# An antibody interface on a Rhodobacterales FCD domain-containing protein

The antibody Fv covered an arginine-rich surface of its target, an FCD domain-containing protein from Rhodobacterales, where a short loop and its flanking helices lie beside hydrophobic side chains from later helices. All structures and binding effects described here came from calculation, not experiment.

Target: MHDILSLLATLSRPRLLVRAARLGANDYRRHPHLRRLLGSHALPGHGASVMRLLEIEAEFDEQRRSRDAAYSVSDHVEVLSAVMGEARLLRAQLSAGRDAVT

Starting antibody: VH: EVQLVQSGAEVKKPGDSLKISCKGSGYTSTNYYIGWVRQKPGKGLEWMGIIDVFDSVTRYSPSSLGQVSISVDKSISTAYLQWSSLKASDTAMYYCARFERYIVIAPDYEDKEYWGQGTLVTVSS VL: QSVLTQPPSVSAAPGQKVTISCSGSNSNFGGYWMSWYQQLPETAPKLLIYENNQRPSGIPDRFSGSKSGTSATLGITGLQTGDEADYYCGTDLDVDGGMVFGTGTKVTVL

Numbering is sequential along each chain, and residues given without a chain belong to the target. Each mutant was built on, and compared with, the best design so far, the incumbent.

## The CDR-H3 tip and the light-chain contacts

The first mutant was heavy-chain Ile105→Leu + light-chain Asp92→Lys. The isoleucine had packed against Leu8 and Ala9, and the aspartate had formed salt bridges with Arg15 and Arg19. Computed binding fell sharply. The pose shifted, the leucine lay against Leu8 and Met84, and the lysine found no stable partner, plausibly repelled by the arginines.

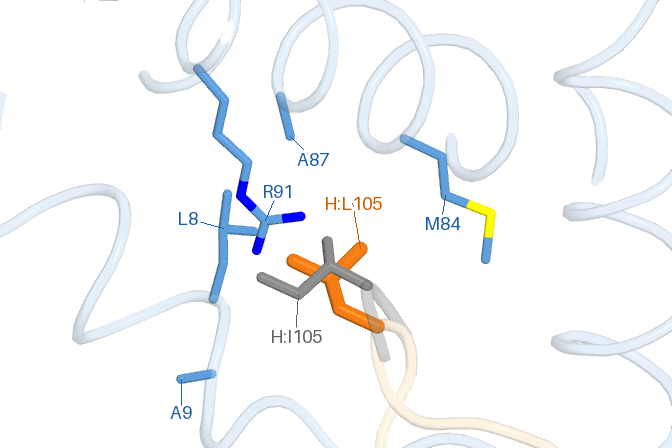
Heavy-chain Ile105→Leu near Leu8, Ala9 and Met84, with the old side chain gray, the new one orange and target residues blue. The close-ups each come from a single predicted structure, whose polar contacts are dashed; the text goes by what most predictions agree on, which may be fewer bonds.

Light-chain Leu93→Phe + Asp96→Ser altered residues that had only grazed the target, the leucine at Arg15 and Leu16, the aspartate at Arg64 and Arg67. The pair was predicted to be very harmful. No reliable pose emerged, and such faint original contacts did not explain why.

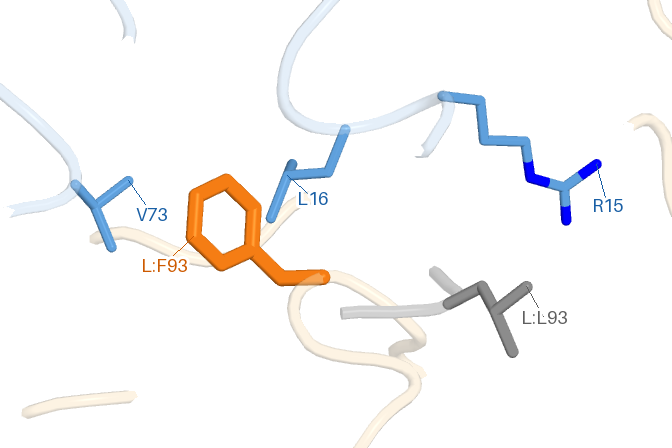
Light-chain Leu93→Phe, laid onto the earlier pose, near Arg15 and Leu16.

In heavy-chain Val104→Ile + Pro107→Leu, the valine had paired backbones with Leu11 and nestled among Leu11, Arg13, Leu80 and Met84, while the proline's backbone had bonded to Arg22. Predicted affinity was much lower, and the antibody could not be placed with confidence. Crowding of the valine's pocket or loss of the proline's rigidity may have been responsible.

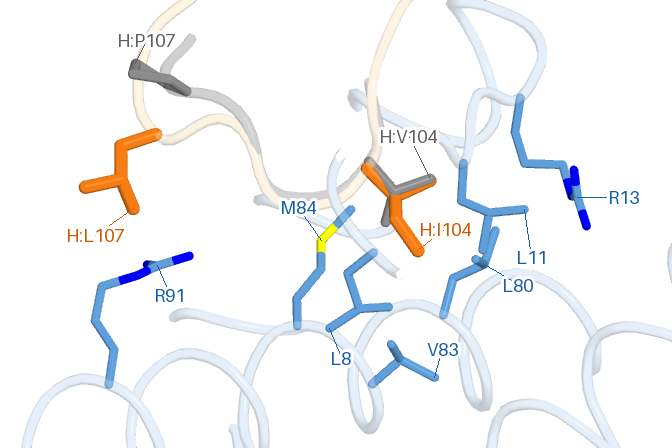
Heavy-chain Val104→Ile + Pro107→Leu near Leu11, Leu80 and Met84.

Heavy-chain Ile105→Gly + Glu113→Asp removed the side chain resting on Leu8 and Ala9 and shortened an acid paired with Arg15. This was a far poorer predicted binder, without a dependable pose. The shorter acid may have struggled to reach Arg15, but the two effects could not be separated.

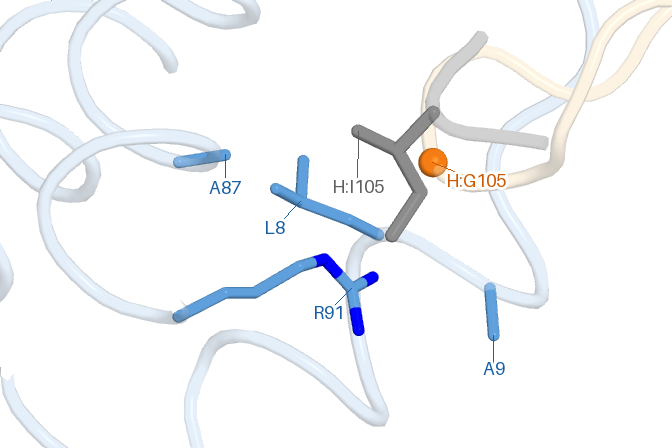
Heavy-chain Ile105→Gly near Leu8, Ala9 and Arg91.

Heavy-chain Glu100→Lys + light-chain Leu93→Val changed two residues that brushed Arg15, the leucine also skirting Leu16. Together they were predicted to impair binding severely. No trustworthy complex resulted, perhaps because an acid had become a positive charge beside an arginine.

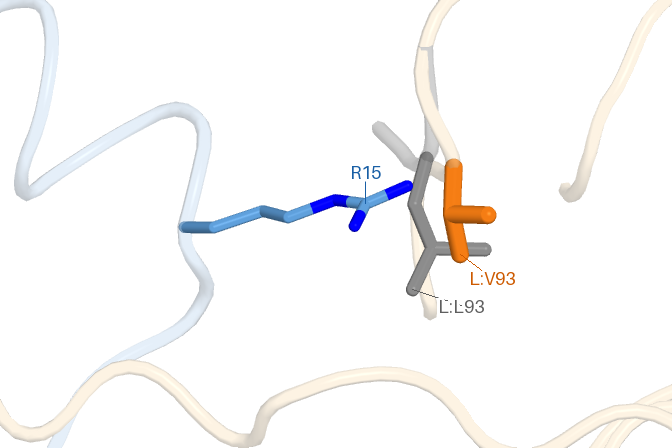
Light-chain Leu93→Val, laid onto the earlier pose, near Arg15.

Next came light-chain Trp33→Ser + Val95→Thr. The tryptophan had covered Leu16, Arg19, Ala20 and Leu23; the valine had touched Leu16, Leu17 and Val73, its backbone bonding to Arg64. Computed binding dropped steeply, leaving the pose uncertain. Making both contacts polar probably suited this hydrophobic patch poorly.

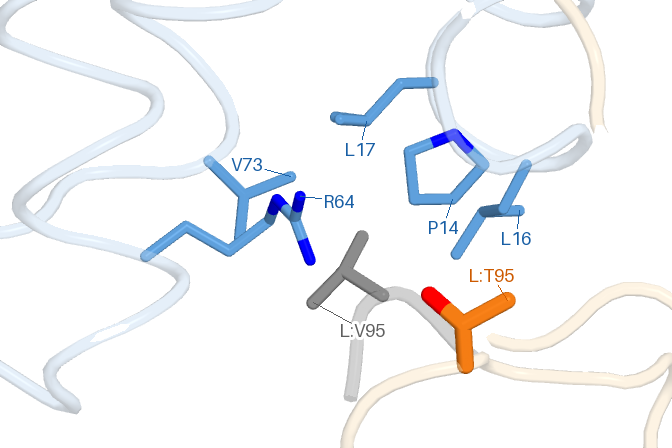
Light-chain Val95→Thr, laid onto the earlier pose, near Leu16, Leu17 and Val73.

## The Arg15 helix and its surroundings

Heavy-chain Phe99→Trp + Asp111→Glu replaced a ring at the fringe of Arg15 and an acid bridging Arg15 and Arg19. The pair was predicted to be harmless. The tryptophan stayed peripheral and the glutamate bridged only Arg15, while heavy-chain Glu113 lost its own bridge, suggesting some redundancy among these charge pairs.

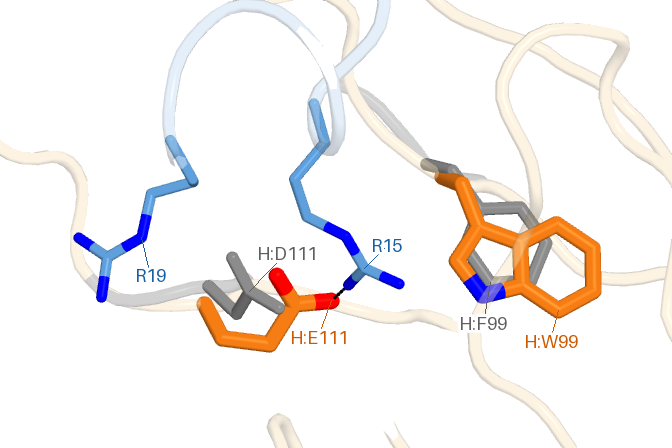
Heavy-chain Phe99→Trp + Asp111→Glu near Arg15 and Arg19.

Heavy-chain Asp111→Pro + light-chain Val95→Leu changed that same acid, together with the valine on Leu16, Leu17 and Val73. Predicted affinity was higher, and the mutant became the incumbent. The proline packed on Arg15, and the leucine on Pro14, Leu17 and Val73. Heavy-chain Asp108 gained a salt bridge to Arg19 and light-chain Glu51 one to Arg15. These probably compensated for the missing acid, while a stiffer loop or fuller hydrophobic packing may have supplied the gain.

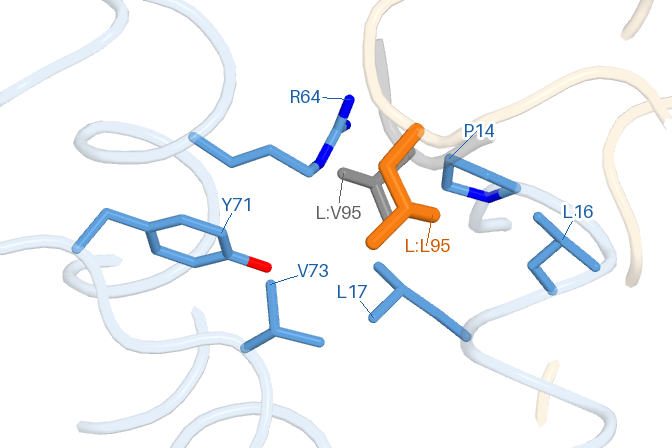
Light-chain Val95→Leu near Pro14, Leu17 and Val73.

In heavy-chain Arg59→Asp + Ile105→Tyr, the arginine had bonded to the Arg65 backbone and leaned on Arg67 despite their like charges, and the isoleucine had touched Leu8 and Ala9. Computed binding went far down. The aspartate made no lasting contact, while the tyrosine reached Leu5, Leu8, Ala87 and Arg91 in a shifted pose. Its bulk may have displaced the loop, which lost backbone bonds to Arg22.

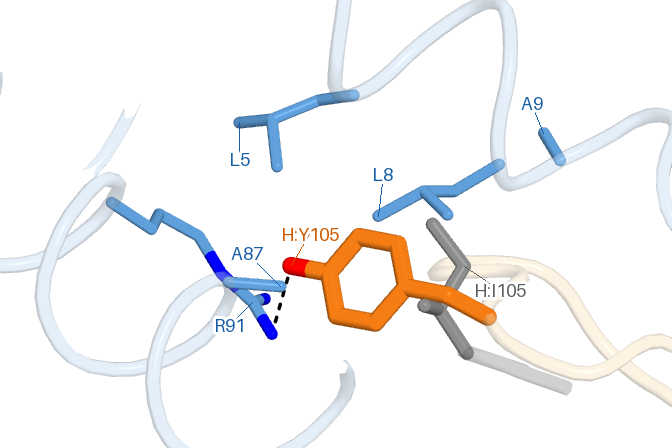
Heavy-chain Ile105→Tyr near Leu5, Leu8, Ala87 and Arg91.

Heavy-chain Val53→Ile + Tyr109→Asp involved two residues with no persistent target contact. The combination was predicted to improve binding and was carried forward. The isoleucine remained out of contact, the aspartate's backbone bonded to Arg15, and heavy-chain Ile103 gained packing on Thr10 and Ser12. Added negative charge plausibly suited this basic surface, although neither mutation was tested alone.

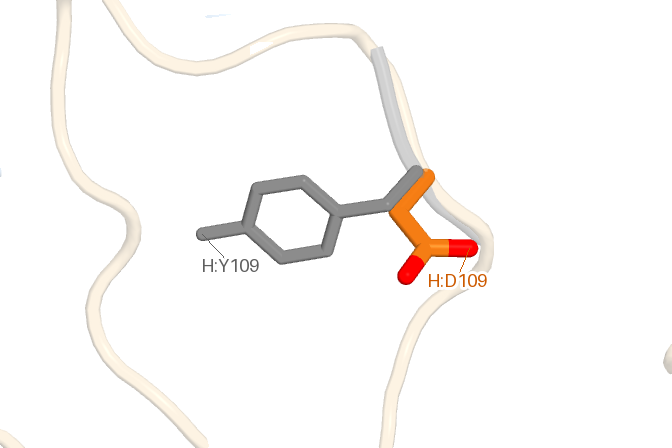
Heavy-chain Tyr109→Asp, with no target residue near enough to draw.

## The Arg13–Arg22 stretch and the Leu17 patch

Heavy-chain Tyr102→Asn + light-chain Glu51→Asp shortened two side chains. The tyrosine had paired backbones with Arg13 and packed on Arg15 and Val18; the glutamate had bridged Arg15 and Arg19 and lain against the latter. The result was a poorer predicted binder. The asparagine kept the tyrosine's contacts and the aspartate kept the bridges, so lost packing on Arg19 offered only a tentative explanation.

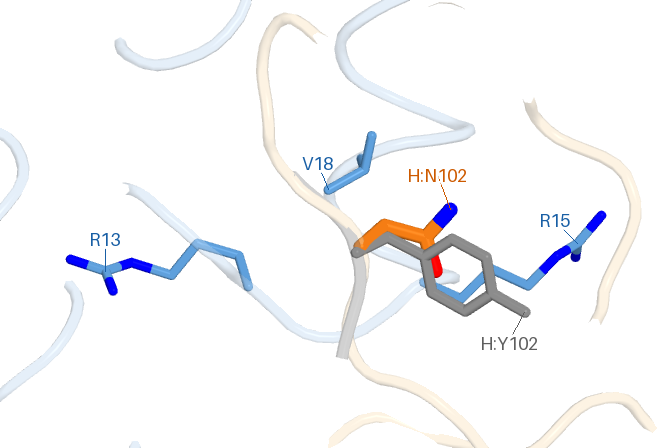
Heavy-chain Tyr102→Asn near Arg13, Arg15 and Val18.

Heavy-chain Asp108→Tyr + light-chain Leu95→Asp replaced an acid paired with Arg19 and Arg22 and a leucine set among Pro14, Leu16, Leu17 and Val73. Predicted affinity fell greatly, and no credible pose was found. Losing salt bridges and pressing a charge into a hydrophobic patch could each have been costly.

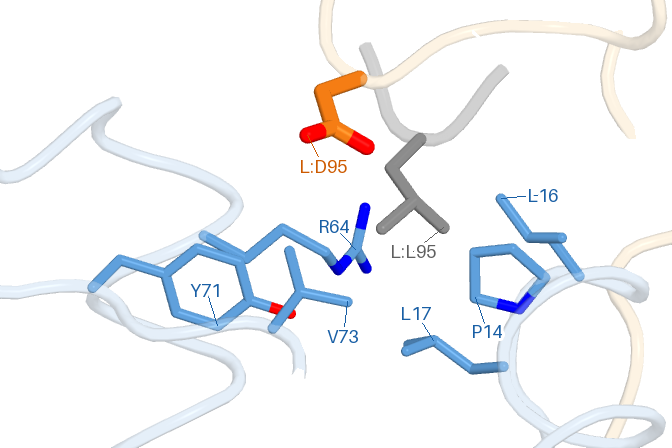
Light-chain Leu95→Asp, laid onto the earlier pose, near Pro14, Leu16, Leu17 and Val73.

Heavy-chain Tyr102→Phe + light-chain Leu95→Asp changed the same leucine and removed the hydroxyl from the ring on Arg15 and Val18. This too was predicted to be highly harmful, again with no settled pose. Suspicion fell on the shared aspartate, since a carboxylate is expensive to bury.

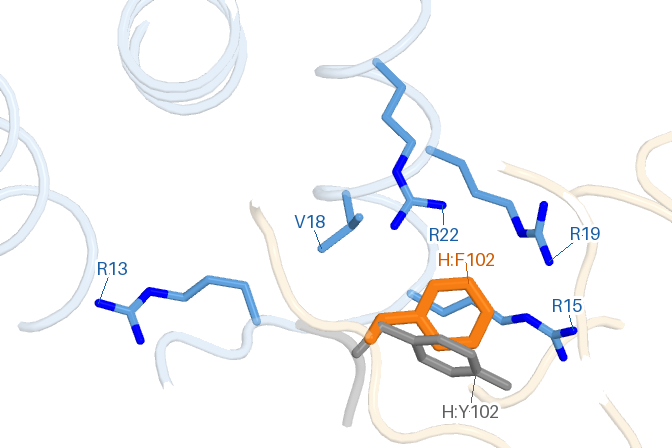
Heavy-chain Tyr102→Phe near Arg13, Arg15 and Val18.

## The Ser12 loop and its neighbours

In heavy-chain Arg101→Glu + Ile105→Gly, the arginine had bonded to Ser12 but sat near the like charges of Arg13 and Arg64, and the isoleucine had touched Leu8. Computed binding went up, making this the incumbent. The glutamate bonded to Ser12 and the Arg13 backbone and packed along Ser12, Arg13 and Pro14, while the glycine made backbone hydrogen bonds with Leu8 and Arg91. Relieved repulsion and a closer backbone approach probably contributed. Glycine had fared badly beside heavy-chain Glu113→Asp, so its value remained uncertain.

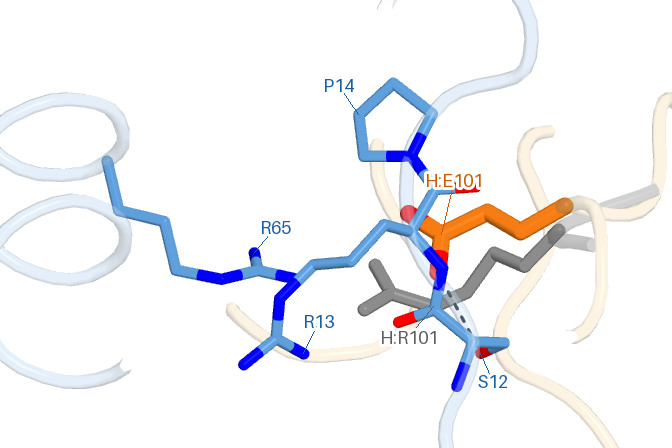
Heavy-chain Arg101→Glu near Ser12, Arg13 and Pro14.

Heavy-chain Thr30→Ile + Tyr102→Phe altered a threonine touching Ser12 and the ring on Arg15 and Val18. Predicted affinity was essentially unchanged. The isoleucine merely brushed Ser12, and the phenylalanine kept the tyrosine's contacts while adding Arg19. The hydroxyl seemed dispensable, further implicating light-chain Leu95→Asp in the earlier pairing.

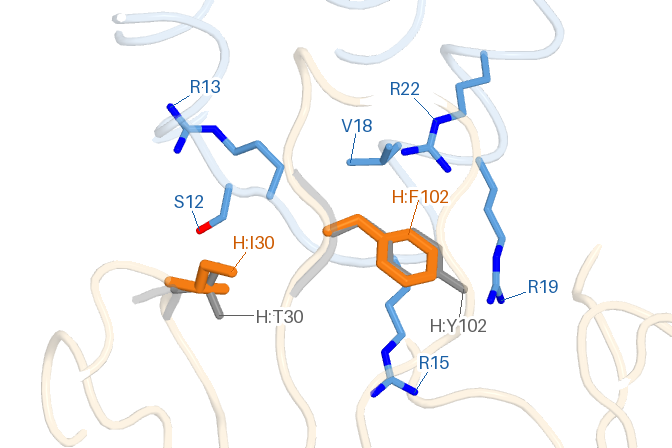
Heavy-chain Thr30→Ile + Tyr102→Phe near Ser12, Arg15 and Val18.

Heavy-chain Asp52→Ala + Glu101→Gln neutralized two acids, one paired with Arg65, the other bonded to Ser12 and the Arg13 backbone. The pair was predicted to impair binding. The alanine made no steady contact, and the glutamine held Ser12 but lost the Arg13 hydrogen bond. Weaker charge complementarity was a likely cause.

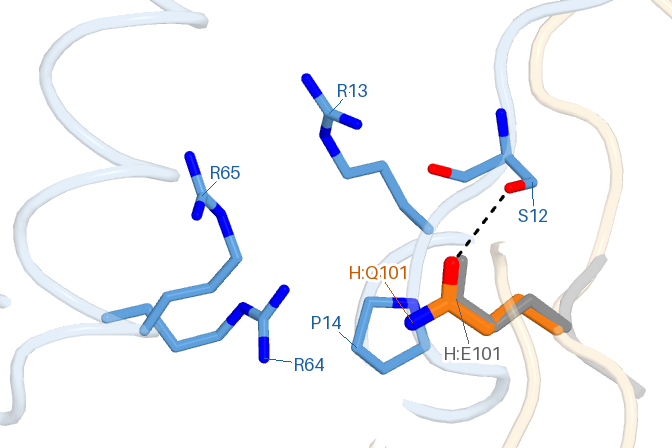
Heavy-chain Glu101→Gln near Ser12, Arg13 and Arg65.

Heavy-chain Tyr102→Glu + light-chain Trp33→Pro removed two aromatics, the first lying on Arg15 and Val18, the second on Leu16 and Arg19. Computed binding stayed about level. The proline was out of contact, but the glutamate kept the tyrosine's contacts and added salt bridges to Arg15 and Arg22, which may have offset the lost tryptophan.

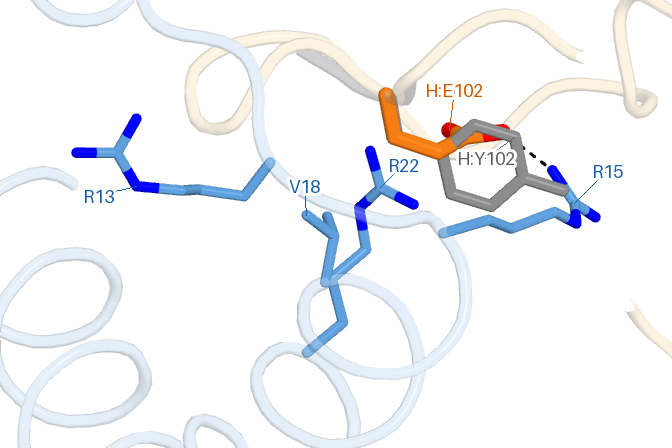
Heavy-chain Tyr102→Glu near Arg15, Val18 and Arg22.

Heavy-chain Thr30→Arg + Glu101→Phe replaced two residues that both touched Ser12, the glutamate also engaging Arg13 and Pro14. This mutant was a much poorer predicted binder. The pose moved, the arginine found no partner, and the phenylalanine only skimmed Ser12 and Arg13. Lost hydrogen bonds and added positive charge probably both counted against it.

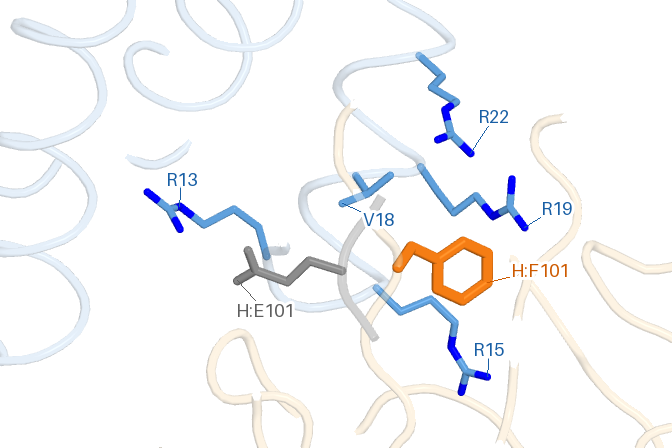
Heavy-chain Glu101→Phe, with the old binder laid onto the new pose, near Arg13, Arg15 and Val18.

## The interface as a whole

The best design carried heavy-chain Val53→Ile + Arg101→Glu + Ile105→Gly + Tyr109→Asp + Asp111→Pro and light-chain Val95→Leu. Its predicted affinity was far higher than that of the starting antibody, and its interface was modelled with confidence.

Final antibody: VH: EVQLVQSGAEVKKPGDSLKISCKGSGYTSTNYYIGWVRQKPGKGLEWMGIIDIFDSVTRYSPSSLGQVSISVDKSISTAYLQWSSLKASDTAMYYCARFEEYIVGAPDDEPKEYWGQGTLVTVSS VL: QSVLTQPPSVSAAPGQKVTISCSGSNSNFGGYWMSWYQQLPETAPKLLIYENNQRPSGIPDRFSGSKSGTSATLGITGLQTGDEADYYCGTDLDLDGGMVFGTGTKVTVL

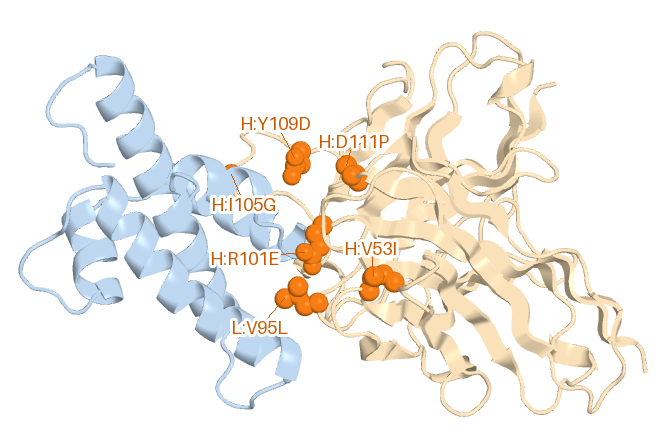
The final complex, with the target pale blue, the binder pale orange and side chains differing from the start as orange spheres.

Although every mutation was judged as part of a pair, the predictions favored a consistent pattern. Heavy-chain residues 101–106 carried the core, bonding through their backbone to Leu8, Leu11, Arg13, Arg22 and Arg91. Within that stretch, the preferred design had glutamate at 101, valine at 104 against Leu80 and Met84, and glycine at 105, while 102 accepted tyrosine, phenylalanine or, in one pairing, glutamate. Around the core, the predictions favored acids facing arginines: heavy-chain Asp52 and Asp55 at Arg65, heavy-chain Asp109 at Arg22, heavy-chain Glu113 at Arg15, light-chain Glu51 at Arg19 and light-chain Asp96 at Arg67. Light-chain position 95 was best served by a hydrophobic side chain against Pro14, Leu17 and Val73. The changes to avoid, on these predictions, were new positive charges, shortened glutamates at Arg15 and Arg19, extra bulk at the CDR-H3 tip, and polar or charged groups on the Leu17 patch.